# Interface mutations in a minibinder against ribonuclease VapC

The target is ribonuclease VapC from Alphaproteobacteria.

Target sequence: MTHILDTNIAIHLRDGDPLVTSKATALEGPVLLSIISRVELEGGVYRESSEAGGRRARLDAMLRALPVLDFDREAADAYRTIIETAGYSRRKILDRMIAAQALVHRAALVTRNAADFQDIPGLILVEW

Starting binder sequence: MRRSRRRWREFKERVRETARLYREAGIPFSSPSEIRMFRFFIIALLKYLGFSPSEIREEIRRAFEEFFDRRR

This is the structural model for those sequences.
């Protein structure tokens, strides 16, 4: 089973959270990163200048180890289906774009808050 | 294995680059959290490149020997 991480999980993984890292290592099958999460992670590298070098190195290591899924037309079509079913929410755009990628690739979305995604039919969720 | 030669070369290149990035950033490989993250990244990379479970176990050991003890 292929897994895709939500952005919150990816942030904790970049930062070396021991529980998240252990659980991610135990997943059976490939672990993927969304391009949406990568964009968020790139912005977070420079939030505090004293930590930027370490966050840069960790993000670069993550990007070399995990495939990054692009957001293409098929994902955009899946996103449309999500908002037709669950209704539009500006706050959830980024999370739902990642969920759309998970639907297209038949991947499980790994999250710490499955409730945020319960209104998306057909989405396979792994809650930590 | 001739048809997996590209996989081995790509794996080695990515591991070397990761170790170099950490070294340049001053991140010690002696920290428990950094060792755990490096192990995760190696495992994730080997899975992505299609290595078997036995190949993964062997390559983890070799990667840590190469980059943990010989880093300079």
């Amino acid at each position: 089973m292929t897994h895709i991480l939500d952005t919150n999980i990816a942030i904790h993984l970049r930062d070396g959270d021991p529980l998240v890292t252990s659980k991610a290592t135990a997943l059976e099958g490939p672990v993927l990163l969304s391009i949406i999460s990568r964009v968020e992670l790139e912005g977070g590298v420079y939030r505090e200048s004293s930590e930027a070098g370490g966050r840069r190195a960790r993000l670069d290591a993550m990007l070399r180890a995990l495939p990054v899924l692009d957001f293409d037309r098929e994902a955009a079509d899946a996103y449309r289906t999500i908002i037709e079913t669950a209704g539009y929410s500006r706050r959830k755009i980024l999370d739902r774009m990642i969920a759309a990628q998970a639907l297209v690739h038949r991947a499980a979305l790994v999250t710490r808050n499955a409730a945020d995604f319960q209104d998306i039919p057909g989405l396979i969720l792994v809650e930590w | 294995m001739r048809r997996s030669r590209r996989r081995w070369r790509e794996f080695k290149e990515r591991v070397r680059e990761t170790a170099r990035l950490y070294r340049e950033a001053g991140i010690p490989f002696s920290s428990p959290s950094e060792i755990r993250m490096f192990r995760f990244f190696i495992i994730a990379l080997l899975k992505y490149l299609g290595f078997s479970p036995s190949e993964i176990r062997e390559e983890i050991r070799r990667a840590f020997e190469e980059f943990f003890d010989r880093r300079r």

All structures and binding outcomes here are computed predictions, and none has been checked by experiment.

## The helix 2 face and its neighbours

The first variant is E17Y/R36Q/I43E. In the starting design, which is the initial baseline, binder E17 forms a salt bridge with target R64, while R36 and I43 rest against target P18 and T25, respectively. Judged against the baseline, the variant's predicted hold on the target is looser. No reliable bound structure emerges, so the new contacts are unknown. Removing a charge pair and placing a carboxylate at a packing position are both plausible costs.

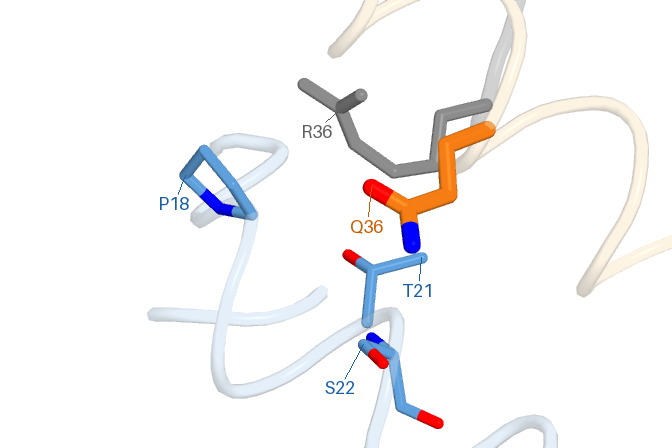
R36Q near target P18, T21 and S22, with the old side chain gray, the new one orange and target residues blue. Throughout, dashed lines are the polar contacts of just the one model drawn; the text follows the consensus of the predictions, so the two can differ.

In L21I/F40V/L45F, the original L21 lies against target D60, F40 covers target L13, T21, A24, T25 and L66, and L45 grazes target R64 and A65. Next to the baseline, this variant is predicted to bind worse. It too cannot be placed with confidence. Valine may be too small for the surface that phenylalanine covers, although its effect is not isolated.

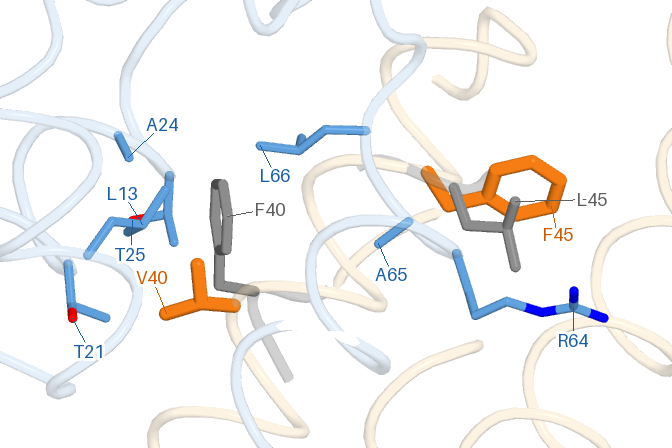
F40V and L45F with target L13, T21, A24, T25, R64, A65 and L66.

F41L/E59P/R72Q changes F41, which sits on target A61, M62 and A65, and two residues without lasting target contacts. The variant shows better predicted binding and becomes the baseline. L41 keeps the same partners, while binder M37 gains target M62 and leaves G16. Leucine may fit this closely apposed helix surface more comfortably than a rigid ring, but the distant mutations could also contribute.

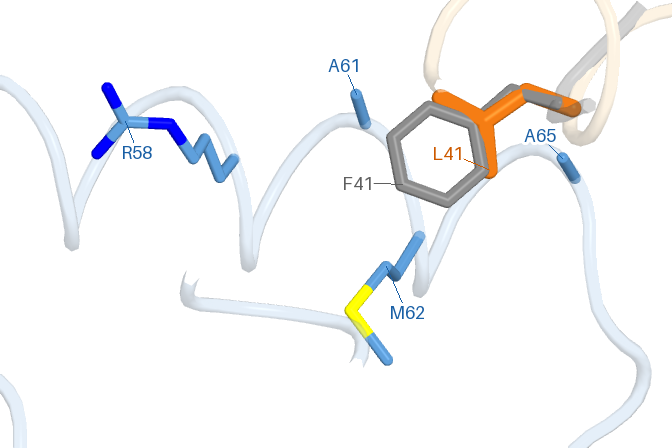
F41L with target R58, A61, M62 and A65.

E17Q/F40Y alters E17, now resting against target R64, and F40, which contacts target L13, A24, T25 and L66. Relative to the baseline, it is expected to bind worse. Q17 hydrogen-bonds to target R64, and Y40 exchanges target L66 for T21. The lost negative charge or a hydroxyl on a largely nonpolar patch may be unfavorable in this background.

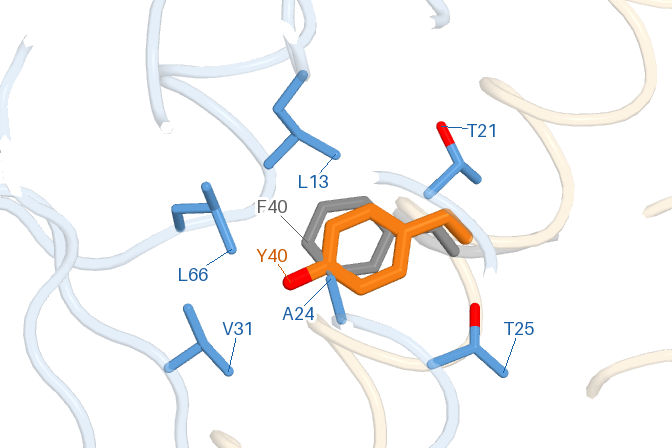
F40Y among target L13, T21, A24, T25, V31 and L66.

## Target R64 and the nearby loops

L21D/Y48K puts charges in place of L21, beside target D60, and Y48, against target P67. The computed outcome, with the baseline as the point of comparison, is a large gain, and both mutations are carried forward. D21 forms a salt bridge with target R64 despite the like charge of nearby D60. K48 hydrogen-bonds to the backbone of target R64 and lies along L66 and P67. Binder T18 also gains a hydrogen bond to target R64, and Y22 gains packing against target A57 and R58. Engaging both the side chain and the backbone of this arginine may explain the gain, but neither mutation can be credited alone.

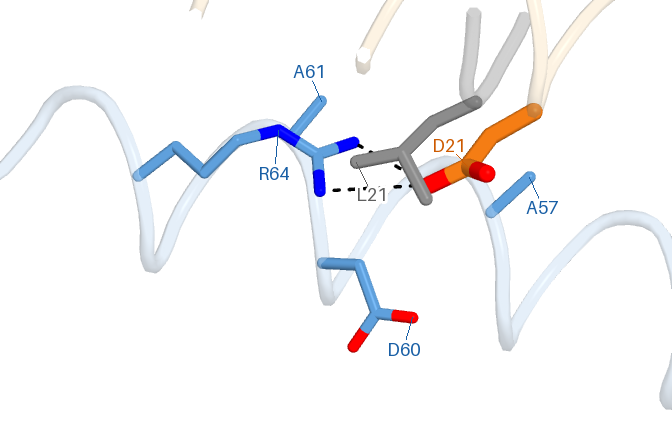
L21D with target A57, D60, A61 and R64.

F40A/L41F/K48E changes three helix 2 residues: F40 on the patch around target L13, L41 on target A61, M62 and A65, and K48 at the target R64 backbone. The binder bearing them is predicted to stick far worse than the baseline. A40 hardly reaches the target, F41 keeps the leucine's partners and adds target L13, and E48 retains only target P67. The likely costs are lost aromatic packing and a carboxylate that cannot donate lysine's hydrogen bond.

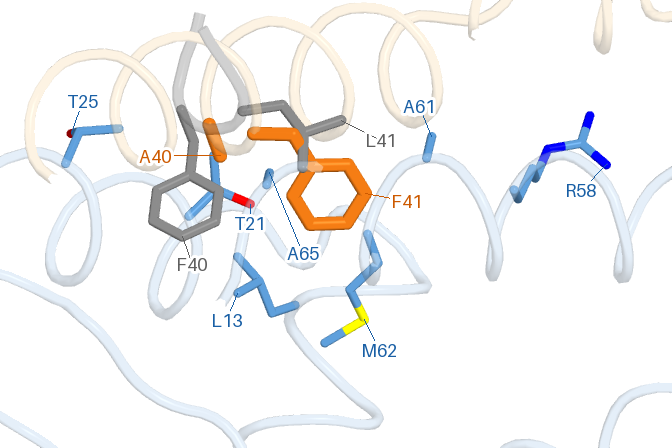
L41F and F40A with target L13, T21, T25, A61, M62 and A65.

E17A/D21A/F40Y removes two acidic side chains that contact target R64 and adds a hydroxyl to the ring lying on target L13. Judged against the baseline, its modelled hold is looser. A17 still touches target R64, A21 only brushes the target, and Y40 keeps the phenylalanine's partners. Binder K48 also loses its backbone hydrogen bond, so a general weakening of the polar contacts around target R64 may be responsible.

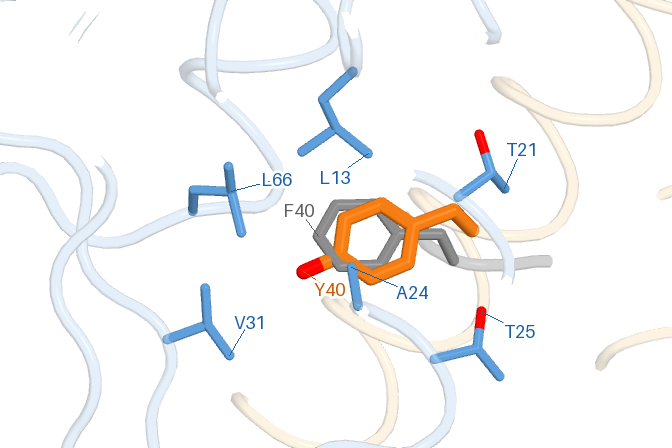
F40Y beside target L13, T21, A24, T25, V31 and L66.

T18E/E34D/K47H replaces T18, hydrogen-bonded to target R64, E34, paired with target R58, and K47, bonded to the backbone of target L27 and G29. Next to the baseline, the variant is predicted to bind far worse. E18 forms a salt bridge with target R64, but binder R14 and E17 lose interactions with that residue. D34 has no stable contact, and H47 keeps the bond to target G29 but not L27. Aspartate may be too short to reach target R58, with the rearrangement around R64 possibly adding to the cost.

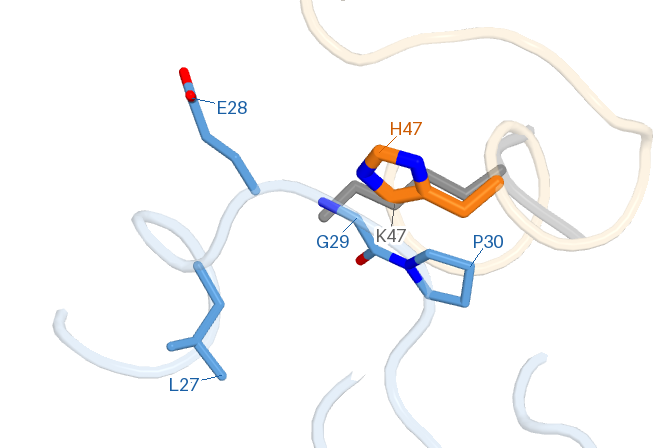
K47H with target L27, E28, G29 and P30.

D21Q/L45R/K48Y alters the salt bridge from D21 to target R64, the packing of L45 on target A65, and the bond from K48 to the target R64 backbone. The variant shows much poorer predicted binding. Q21 merely rests on target R64 and Y48 on target P67. Although R45 bonds to the target R64 backbone, binder R14, E17 and T18 all lose interactions with that arginine. The new bond apparently cannot make up for the disrupted network.

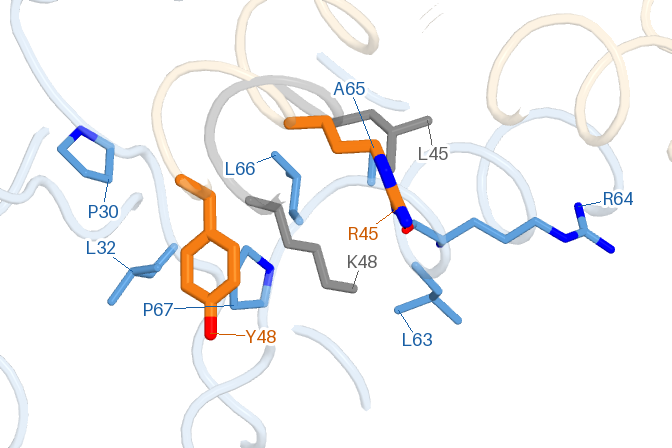
K48Y and L45R with target P30, L32 and L63 through P67.

## Helix 1 and the target's P18–T25 stretch

Y22F/R36D changes Y22, which lies over target A57, R58 and A61, and R36, which touches target P18. Relative to the baseline, it is expected to bind about the same and is not adopted. F22 preserves the tyrosine's contacts, whereas D36 only skims target T21. This suggests that neither the hydroxyl at binder position 22 nor the arginine at 36 is essential.

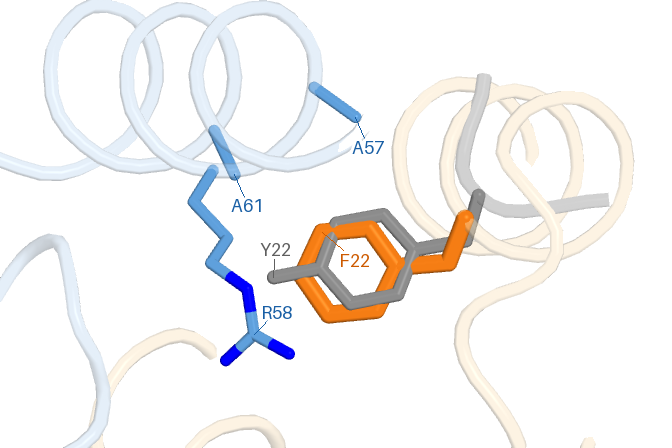
Y22F with target A57, R58 and A61.

R14K/D21G affects two binder residues directed at target R64: R14 packs against it and bonds to its backbone, and D21 pairs with its charge. The computed outcome is a wash, and the baseline stands. K14 keeps only the packing, and G21 makes just a glancing contact with target A57. The D21 salt bridge thus seems dispensable, perhaps because repulsion from target D60 offsets its benefit.

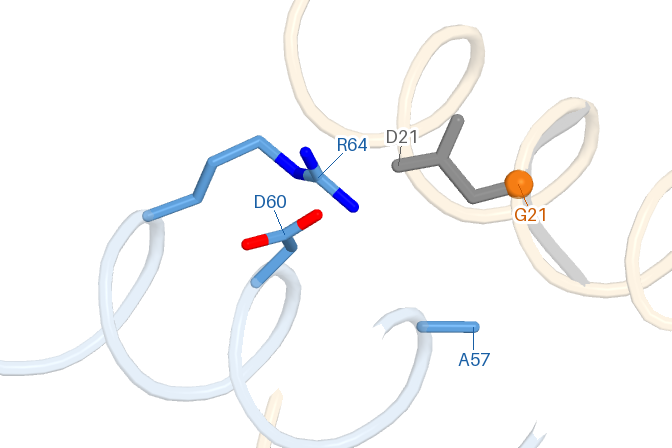
D21G with target A57, D60 and R64.

E17Q/R36M/F40W replaces E17 at target R64, R36 at target P18, and F40 on target L13, A24, T25 and L66. This binder is predicted to stick about as well as the baseline, which is retained. Q17 stays on target R64, and M36 meets target T21 and S22. W40 adds target V31 and a hydrogen bond to the A24 backbone, while binder K47 loses its backbone bonds. The patch seems to accept a larger ring, with gains and losses possibly cancelling.

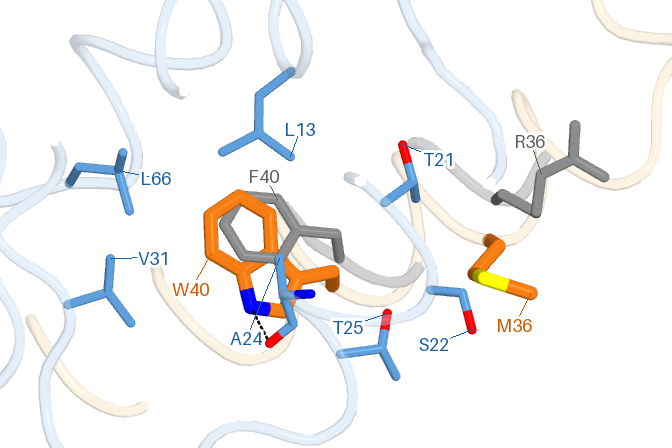
F40W and R36M with target L13, T21, S22, A24, T25, V31 and L66.

E17D/D21G/L45I changes both acidic residues facing target R64, together with L45 on target A65. Judged against the baseline, its predicted hold is neither appreciably firmer nor looser, and it is not kept. D17 and I45 retain their predecessors' partners, while G21 scarcely meets target A57. Conservative changes appear tolerable at binder positions 17 and 45, and glycine at 21 again carries no evident cost.

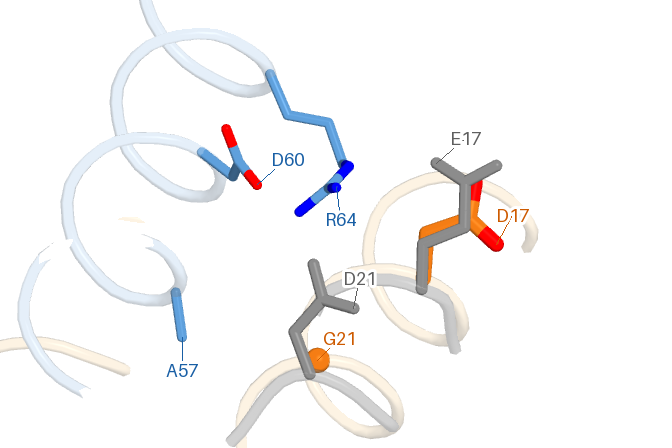
D21G and E17D with target A57, D60 and R64.

E17Q/R36M/F40Y returns to the binder residues that contact target R64, P18 and the L13 patch, respectively. Next to the baseline, it is modelled to bind about equally well and is not carried forward. Q17 and Y40 preserve the existing contacts, and M36 spans target P18 and T21. Since E17Q/F40Y is unfavorable on the earlier baseline, either M36 or the intervening L21D/Y48K may compensate here.

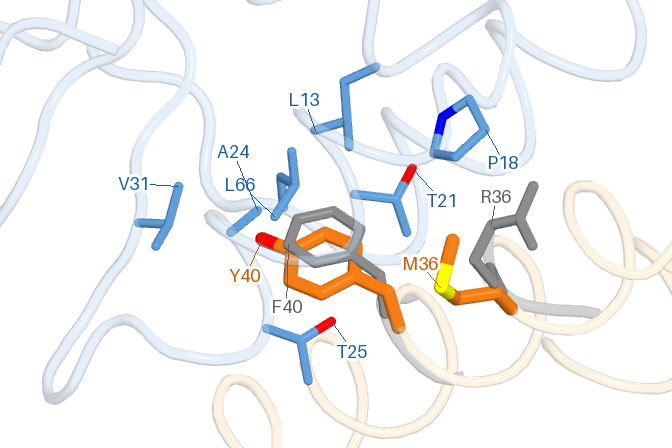
F40Y and R36M with target L13, P18, T21, A24, T25, V31 and L66.

## The start of helix 2 and the helix 1 face

S33D/M37L/F68Q alters S33, which grazes target G16, M37, which contacts target L13 and M62, and F68, a helix 3 residue with no persistent target contact. The variant shows better predicted binding and becomes the baseline. D33 lightly touches target G16 and P18, and L37 keeps only target L13. Elsewhere, binder E17 gains a salt bridge with target R64 and R36 reaches target T21, while binder R14 loses its backbone bond. These mixed changes do not clearly explain the gain or single out a mutation.

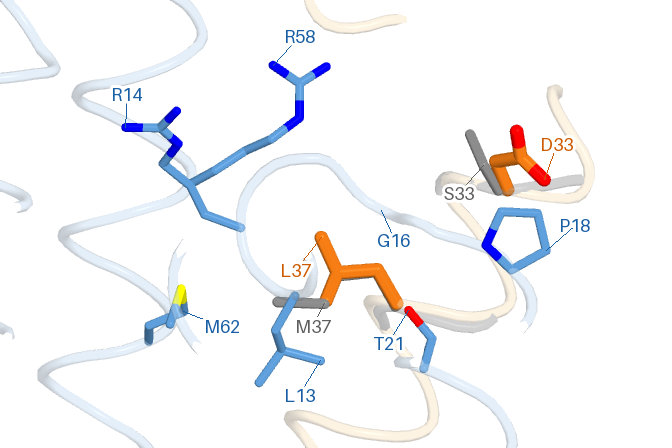
M37L and S33D with target L13, R14, G16, P18, T21, R58 and M62.

R14L/E24Q/R71E changes binder R14, now simply leaning on target R64, and two residues that make no steady contact. Relative to the baseline, it is expected to bind about the same and is set aside. L14 also leans on target R64, though E17 loses its packing there. Binder position 14 therefore seems not to require a positive charge.

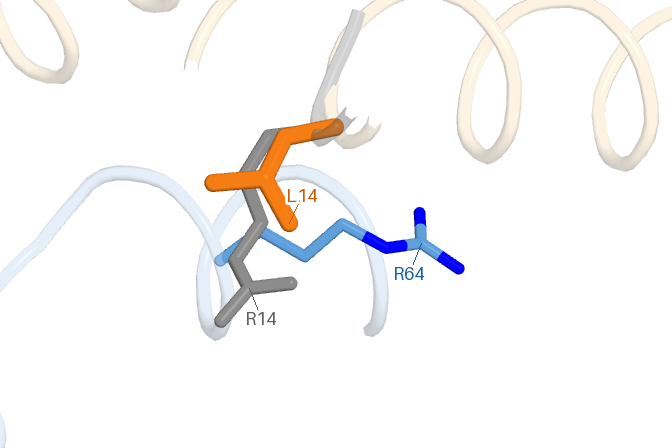
R14L beside target R64.

D21E/D33N lengthens the acid that pairs with target R64 near D60 and neutralizes the one skirting target G16 and P18. The computed outcome against the baseline is a loss. E21 keeps both the salt bridge and the like-charge neighbour, N33 settles against target G16, and binder K48 leaves target P67. The contacts offer no clear cause, although the longer acid may fit less well or the charge at binder position 33 may matter.

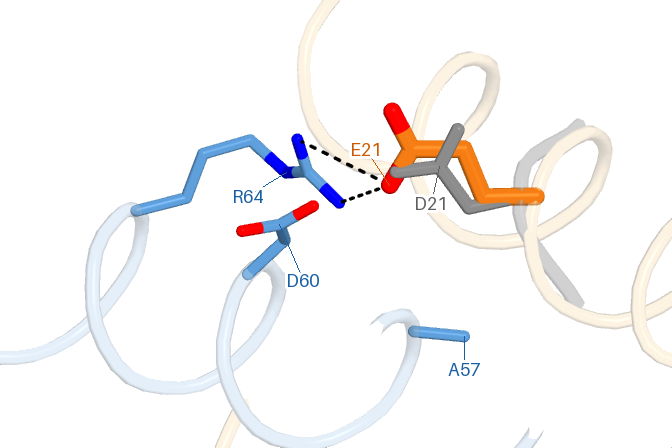
D21E with target A57, D60 and R64.

E17D/Y22K replaces E17, salt-bridged to target R64, and Y22, resting on target A57 and R58. The binder bearing these mutations is predicted to stick worse than the baseline. D17 touches target R64 without the salt bridge, and K22 loses the ring's packing while bringing a positive charge close to target R58. Because E17D is tolerated in an earlier combination, Y22K is the likelier cause, though the lost salt bridge may contribute.

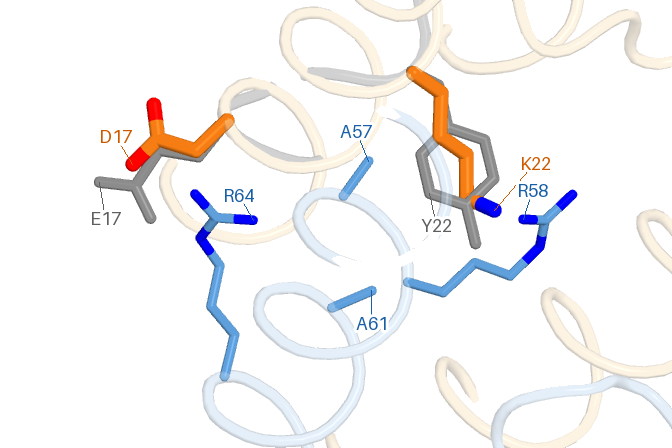
Y22K and E17D with target A57, R58, A61 and R64.

## The interface as a whole

The best design combines F41L/E59P/R72Q, L21D/Y48K and S33D/M37L/F68Q. Its interface is modelled with confidence, and it is predicted to bind far better than the starting design.

Final binder sequence: MRRSRRRWREFKERVRETARDYREAGIPFSSPDEIRLFRFLIIALLKKLGFSPSEIREPIRRAFEEFQDRRQ

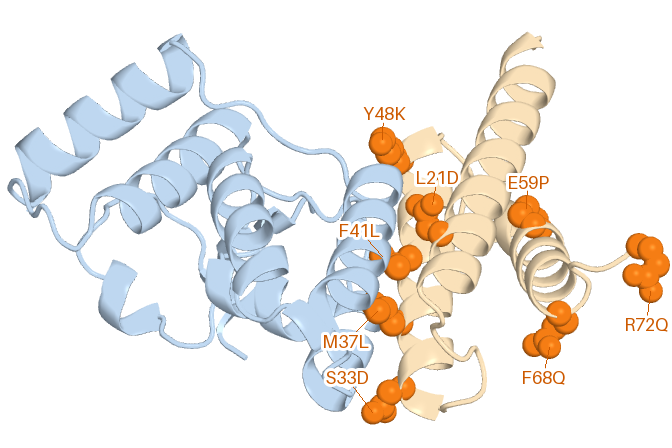
The final complex, with the target pale blue, the binder pale orange and side chains that differ from the start as orange spheres.

The predictions favor a nonpolar centre on binder helix 2. It has an aromatic ring at position 40 over target L13, A24, T25 and L66, and aliphatic side chains at 37, 41 and 45 against target L13, A61, M62 and A65. Phenylalanine suits position 40, with tryptophan or tyrosine tolerated in some combinations. Another ring at binder position 22 covers target A57 and R58.

Around this centre, the predictions favor polar groups matched to the target's arginines and exposed backbone: E34 for target R58, E17 and T18 for target R64, K48 for the target R64 backbone, and K47 for the target L27–G29 loop. Binder positions 14 and 36 are more permissive, and 21 accepts aspartate or glycine. The changes to avoid, each inferred from combined mutations, are a small side chain at 40, loss of lysine at 48, a shorter acid at 34, and a positive charge at 22 beside target R58.